# Editing a minibinder against arsenate reductase

The target is arsenate reductase from Pseudomonadota, or possibly one domain of it.

Target sequence: MPTTIYHNPRCSKSRETLALLQQHGVTPDVVLYLENPPSRTRLKELLKALGMKSRDILRTKEKEYEDLGLADAKLSETALLDAIAAHPRLLERPIVVVGERAVIGRPPENVLALLGDAKPS

Starting binder: SPRSEEARALYVFLLRQWMRRSRAFEREIRRLRRRGSGAARRRARRLERAWRRFQRAHYERMQRVMKFANGGDED

In silico complex, binder last:
């Protein structure tokens, strides 16, 4: 199954997660999401694979979080995803996807739950 | 620090190289598999082995650089 990582090379957890994948013989497709931000549609797919909602992947420490008023509980799911798509620094990282499942690599070892060939079948 | 920034720049360079070379290997392997002949299958297997050797060597380079890439992280 193909593996994808939404990667920020300036983030230590993102680097450590990619290294774990490589160490386990996985060659993920790497999305440098700050350069190639996921669309709203893609973000919805990620949330479904994660089993999460938009606020679970929203980085509240970023200046854009305050500037855009994203703490407002009345904001719709769509509005939050549009904000993340327009301001990809808001996206929590790394996100690793295998098939229909995903994890956030925080801690990086979360990715090991997605690796289905720890036992030969 | 300036050494950490240099290490991160080198890490990004190696990462982009790894991404480009991996995509090139995958494309050629797919092309050979679509042909389906015995000769094409044998060449695809040889390329797959070369690709795995490349991945391991490049991973080791990235690991050596990564230990110096701390500092200035966006955590």
């Amino acid at each position: 199954m193909p593996t994808t990582i939404y990667h920020n090379p300036r983030c230590s957890k993102s680097r450590e997660t990619l290294a774990l994948l490589q160490q386990h013989g996985v060659t993920p497709d790497v999305v440098l999401y700050l350069e190639n931000p996921p669309s709203r549609t893609r973000l919805k797919e990620l949330l479904k694979a994660l089993g999460m909602k938009s606020r679970d992947i929203l980085r509240t420490k970023e200046k854009e979080y305050e500037d855009l008023g994203l703490a407002d509980a009345k904001l719709s799911e769509t509005a939050l995803l549009d904000a993340i798509a327009a301001h990809p620094r808001l996206l929590e990282r790394p996100i690793v996807v295998v098939g229909e499942r995903a994890v956030i690599g925080r801690p990086p070892e979360n990715v090991l739950a997605l690796l289905g060939d720890a036992k030969p079948s | 620090s300036p050494r950490s920034e240099e290490a991160r720049a080198l890490y990004v360079f190696l990462l982009r190289q790894w991404m480009r070379r991996s995509r090139a290997f995958e494309r050629e392997i797919r092309r050979l598999r679509r042909r389906g002949s015995g000769a094409a299958r044998r060449r695809a297997r040889r390329l797959e082995r070369a690709w795995r050797r490349f991945q391991r060597a490049h991973y080791e380079r990235m690991q050596r650089v990564m230990k110096f890439a701390n500092g200035g992280d966006e955590d």

All structures and binding outcomes here are computed predictions, not measurements.

## Step 1: M66S

Q: What does M66S do in the binder's second helix?

A: It is predicted to improve binding and becomes the baseline, the design that further edits build on. Met66 rests against the target's Arg15, whereas Ser66 hydrogen-bonds to it. A small polar partner may suit this charged residue better. The gain comes even though binder Glu74 loses bonds to target Asn8 and Arg10.

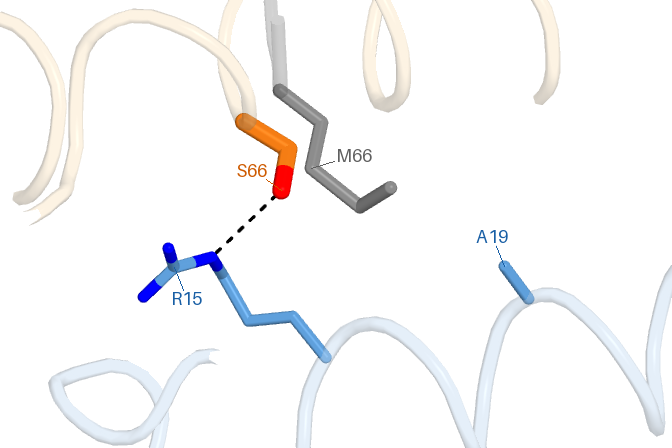
M66S beside target Arg15 and Ala19, with the old side chain gray, the new one orange and target residues blue. In every panel, a dashed line is a polar contact in that particular model; the text goes by what most predictions agree on, which may be fewer bonds.

## Step 2: M19L

Q: How does M19L fare in the first helix?

A: Predicted binding is about the same, so Met19 stays. Both side chains lie against the target's Val30, suggesting that either can supply this hydrophobic contact.

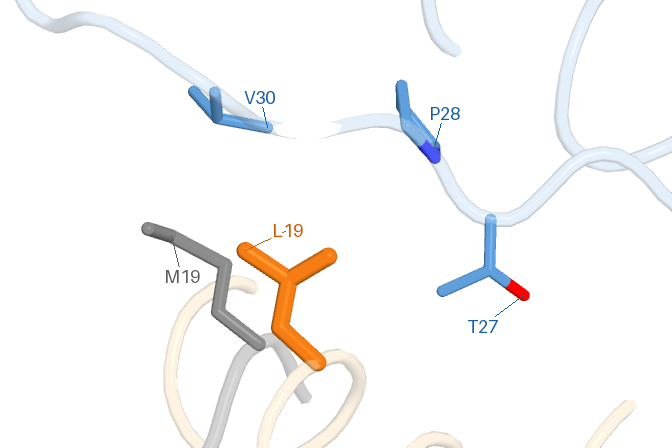
M19L with target Thr27, Pro28 and Val30.

## Step 3: W18Y

Q: What happens when W18Y exchanges one aromatic residue for another?

A: The edit is predicted to impair binding and is dropped. Binder Trp18 spreads over the target's Leu18, Gln22, Thr27 and Pro28, while tyrosine reaches only Gln22 and Thr27. Its smaller ring probably covers too little of this surface.

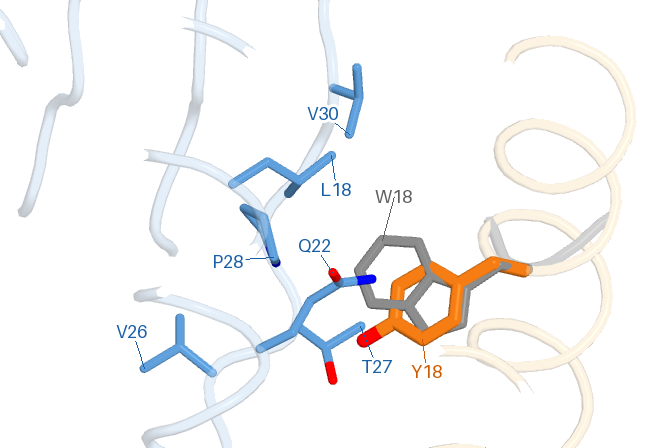
W18Y among target Leu18, Gln22, Val26, Thr27, Pro28 and Val30.

## Step 4: Y59F

Q: What comes of removing a hydroxyl with Y59F?

A: Binding is predicted to improve, and Phe59 joins the baseline. Tyr59 touches the target's Ala19, Gln22 and Gln23, hydrogen-bonding to the last. Phe59 gives up Gln23 but picks up target Leu18. A fully nonpolar ring may be a better match for the leucine and alanine on this target helix.

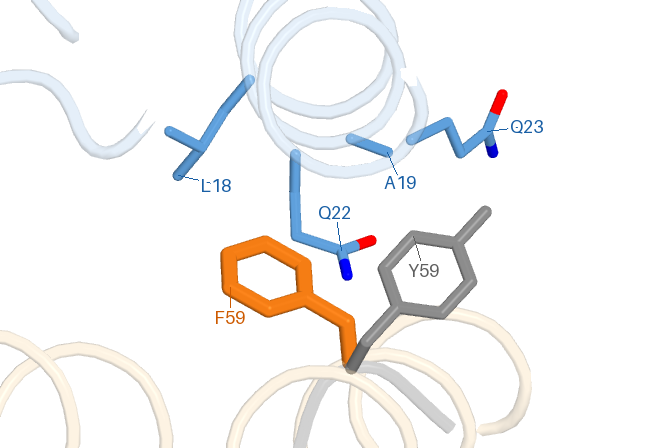
Y59F facing target Leu18, Ala19, Gln22 and Gln23.

## Step 5: Q55R

Q: How does the design respond to Q55R in the second helix?

A: This edit is predicted to impair binding, so Gln55 remains. Arginine preserves the hydrogen bond to the target's Thr27 and adds packing there, so the local contacts don't explain the result. One possible cost lies nearby, where binder Phe59 loses touch with target Leu18.

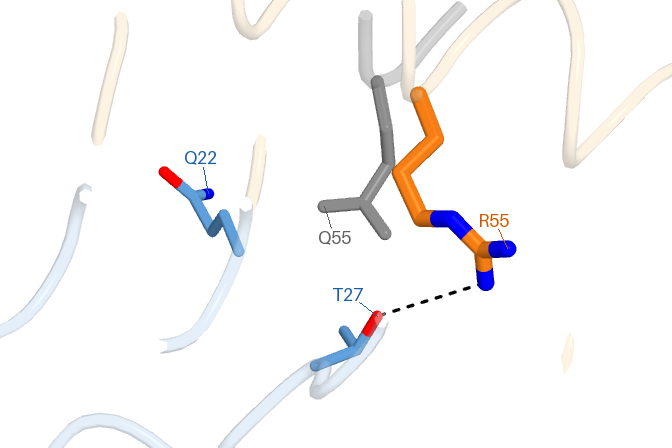
Q55R near target Gln22 and Thr27.

## Step 6: E74G

Q: What does E74G do in the binder's tail?

A: It leaves predicted binding essentially unchanged and is not kept. Glu74 hydrogen-bonds to the target's Asn8 and lies against Arg10 and Cys11, but also sits near the negative charge of target Glu62. Glycine only grazes the target, while binder Asp73 gains a backbone hydrogen bond with target Arg10 and a salt bridge with Arg89. The gains and losses may cancel.

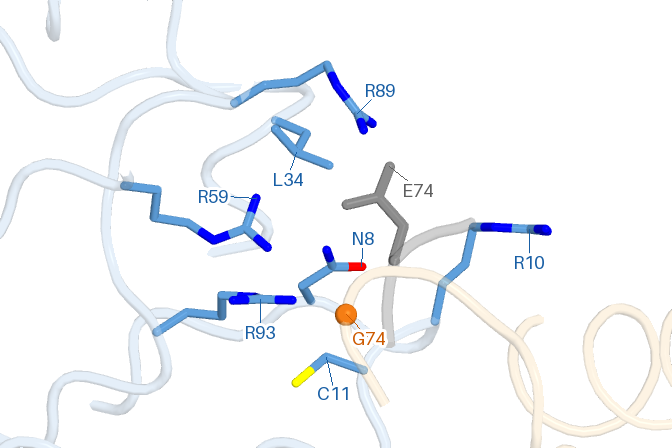
E74G with target Asn8, Arg10, Cys11, Arg59, Arg89 and Arg93.

## Step 7: M19W

Q: What is the effect of a bulkier side chain, M19W?

A: Tryptophan here is predicted to impair binding, and the baseline stands. Met19 now contacts the target's Val30 and Leu32, but Trp19 meets only Val30. Since leucine is tolerated in step 2, this spot may prefer an aliphatic chain to a large, rigid ring.

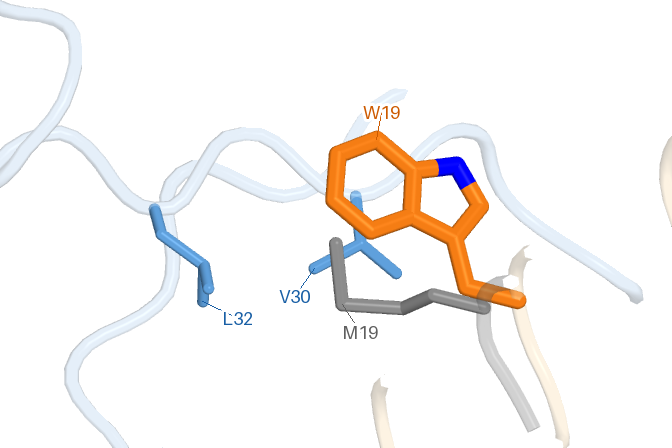
M19W beside target Val30 and Leu32.

## Step 8: W18F+A24R+L47V

Q: How does the combination W18F+A24R+L47V perform?

A: Together the edits are predicted to impair binding, and none is carried forward. In this baseline Trp18 covers the target's Thr27, Pro28 and Val30, of which Phe18 retains just Thr27. Binder positions 24 and 47 make no lasting target contact before or after. The smaller ring is a plausible cause, echoing step 3, but its effect is not isolated.

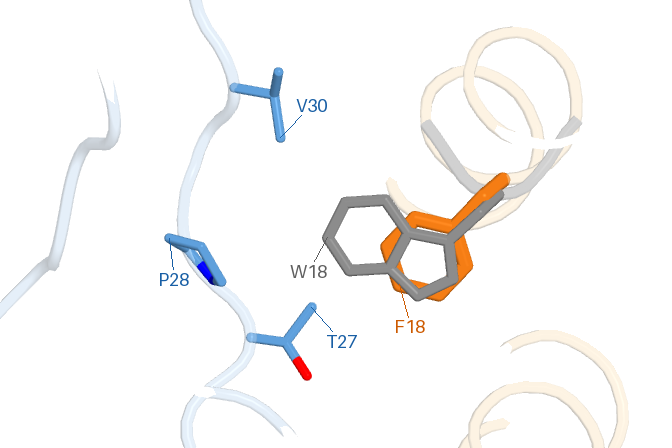
W18F with target Thr27, Pro28 and Val30.

## Step 9: N70W

Q: What follows from N70W, near the end of the second helix?

A: It is predicted to impair binding severely and is discarded. Asn70 hydrogen-bonds to the target's Arg15, whereas Trp70 leans on Pro9 and Arg10. Meanwhile, binder Glu5 loses its salt bridge to target Arg10, and binder Arg8 also parts from that residue. The bulky ring seems to sacrifice a polar contact and disturb the first helix's fit.

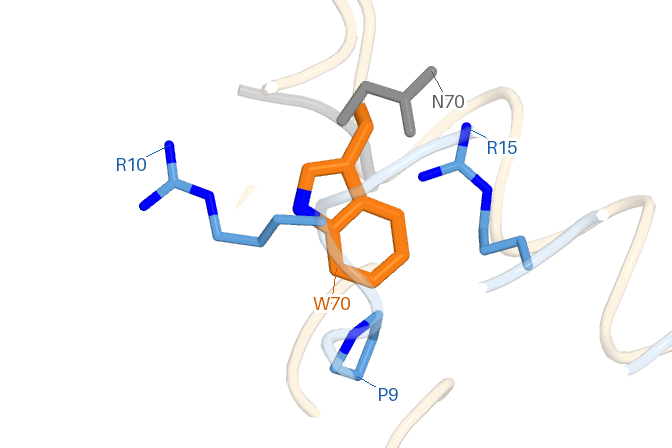
N70W with target Pro9, Arg10 and Arg15, the old binder overlaid on the new pose.

## Step 10: Y11F+Q55F+F59L

Q: What happens with Y11F+Q55F+F59L, which spans both helices?

A: The set is predicted to impair binding greatly, so the baseline holds. Beforehand, binder Tyr11 sits against target Pro9 and Arg15, Gln55 hydrogen-bonds to target Thr27, and Phe59 covers target Leu18, Ala19 and Gln22. Afterward the binder cannot be placed reliably on the target, so there are no new contacts to interpret and no single edit to blame.

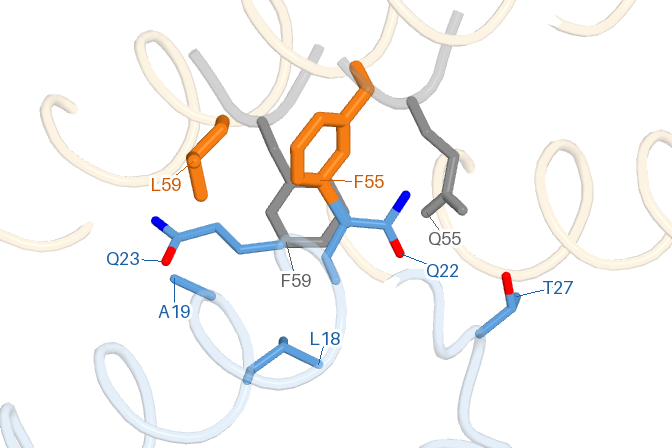
F59L and Q55F with target Leu18, Ala19, Gln22, Gln23 and Thr27.

## Step 11: R16N

Q: What does removing a charge with R16N do?

A: The edit is predicted to impair binding and is left out. From the first helix, Arg16 forms a salt bridge with the target's Glu35. Asparagine makes no stable target contact, presumably because it lacks both the reach and the charge.

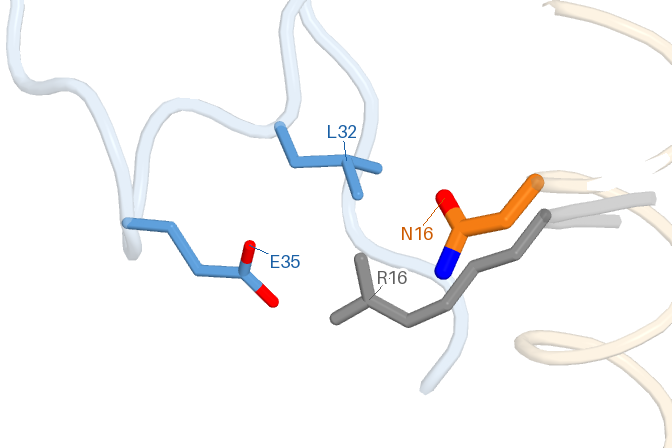
R16N near target Leu32 and Glu35.

## Step 12: R8H

Q: And what about R8H, earlier in the same helix?

A: This one is predicted to improve binding, and His8 enters the baseline. Arg8 presses against the target's Arg10, putting positive charges close together. Histidine keeps that packing, adds a hydrogen bond to Arg10 and also touches target Pro9. Being mostly neutral, it likely eases the repulsion too.

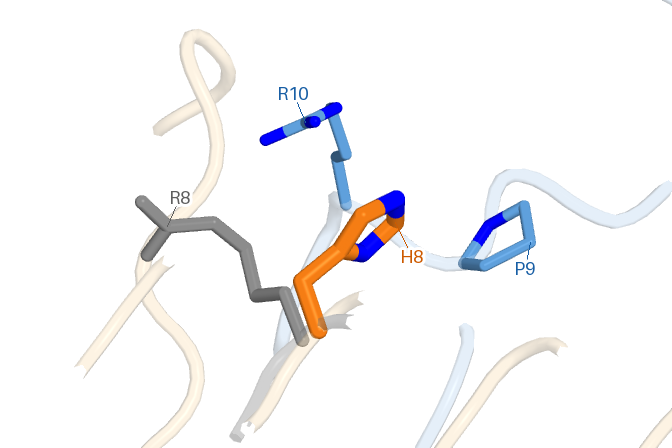
R8H beside target Pro9 and Arg10.

## Step 13: E6L

Q: How does the hydrophobic swap E6L turn out?

A: Predicted binding holds steady, and Glu6 stays. Neither side chain at this first-helix position has a consistent contact with the target, which fits the outcome.

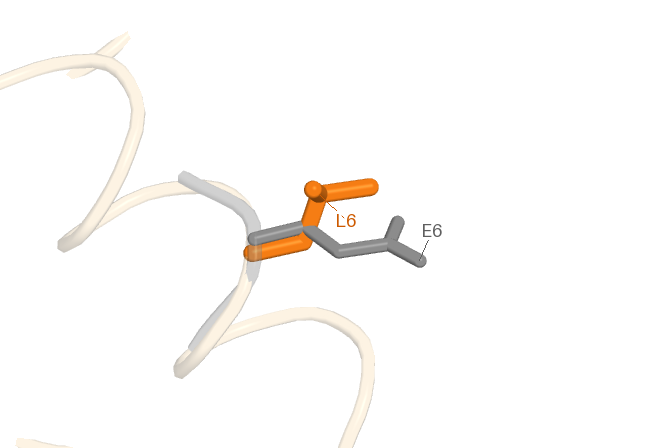
E6L, with no target residue close enough to draw.

## Step 14: V12D

Q: What happens when V12D adds a charge to the first helix?

A: No appreciable change in binding is predicted, so Val12 is retained. Valine sits against the target's Pro9, which aspartate only brushes. Binder Leu15 comes into contact with Pro9, perhaps making up the difference.

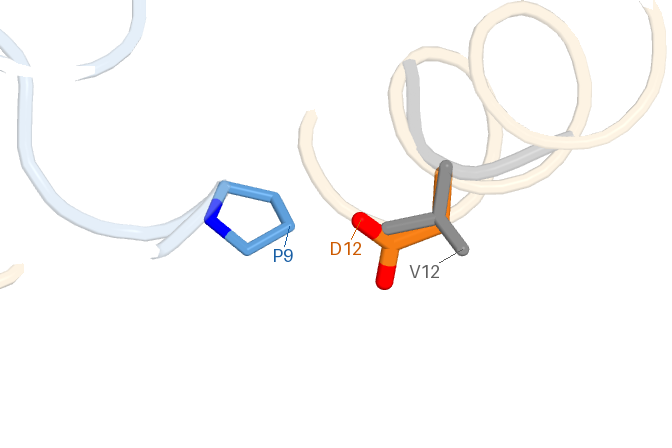
V12D next to target Pro9.

## Step 15: F13R+Q55L+M62Q

Q: What is the joint effect of F13R+Q55L+M62Q?

A: The combination is predicted to improve binding, and all three edits join the baseline. In the second helix, Gln62 hydrogen-bonds to the target's Gln22, where Met62 has no stable contact. Leu55 gives up the hydrogen bond to target Thr27 and only skims it, while binder position 13 has no lasting target contact either way. The new bond may help, but no edit can be credited alone.

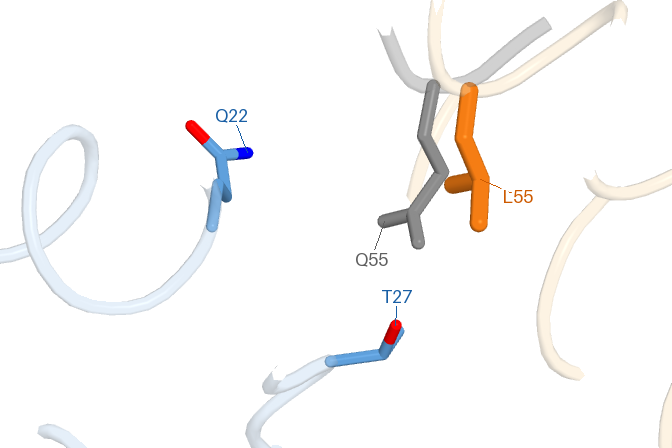
Q55L near target Gln22 and Thr27.

## Step 16: Q17E

Q: What does Q17E do in the first helix?

A: Binding is predicted to stay much the same, and the edit is not adopted. Neither glutamine nor glutamate engages the target consistently, so the added charge apparently finds no partner there.

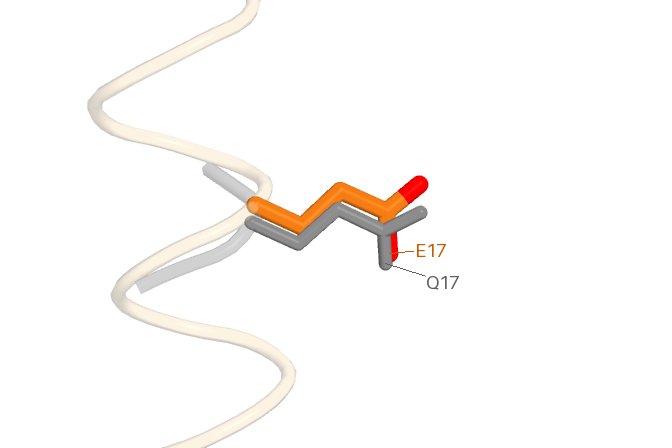
Q17E, with no target residue near enough to show.

## The resulting design

The best design carries R8H+F13R+Q55L+Y59F+M62Q+M66S. It is predicted to bind far better than the starting binder, and its interface is modelled with confidence.

Final binder: SPRSEEAHALYVRLLRQWMRRSRAFEREIRRLRRRGSGAARRRARRLERAWRRFLRAHFERQQRVSKFANGGDED

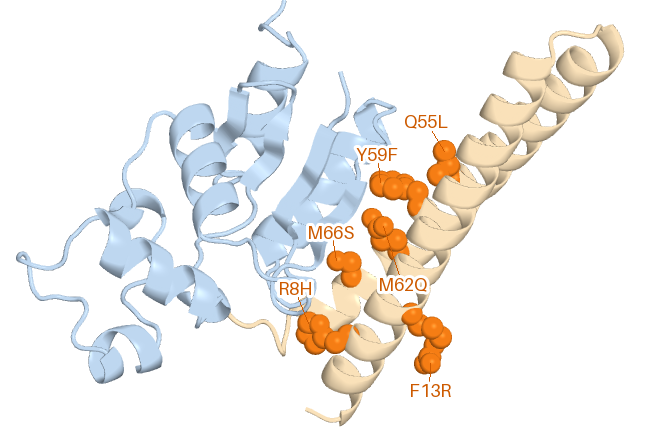
The whole final complex, with the target pale blue, the binder pale orange and side chains that differ from the start as orange spheres.

## What this target wants

The predictions favor broad hydrophobic coverage. Binder Trp18 spans the target's Thr27, Pro28 and Val30, and both designs with a smaller ring there fare worse. Binder position 59 does better with phenylalanine than tyrosine against the target helix around Ala19 and Gln22. Position 19 suits methionine or leucine on target Val30. Binder Tyr11 on target Pro9 and Arg15, and Trp51 on target Thr27, add packing, though neither is tested alone.

Around this packing, the predictions favor well-matched polar partners: binder Arg16 for target Glu35, small hydrogen-bonding Ser66 and Asn70 for target Arg15, and His8 beside target Arg10. Binder Gln62 pairs with target Gln22 as part of a favorable combination. The binder's acidic Glu5, Asp73 and Asp75 form modelled salt bridges with target Arg10, Arg15 and Arg93, respectively, while its positions 6, 12, 17 and 74 tolerate the edits tried.

On the binder, the predictions argue against arginine at 8 or 55, shrinking Trp18, losing the Arg16 salt bridge, and placing tryptophan at 19 or, especially, at 70.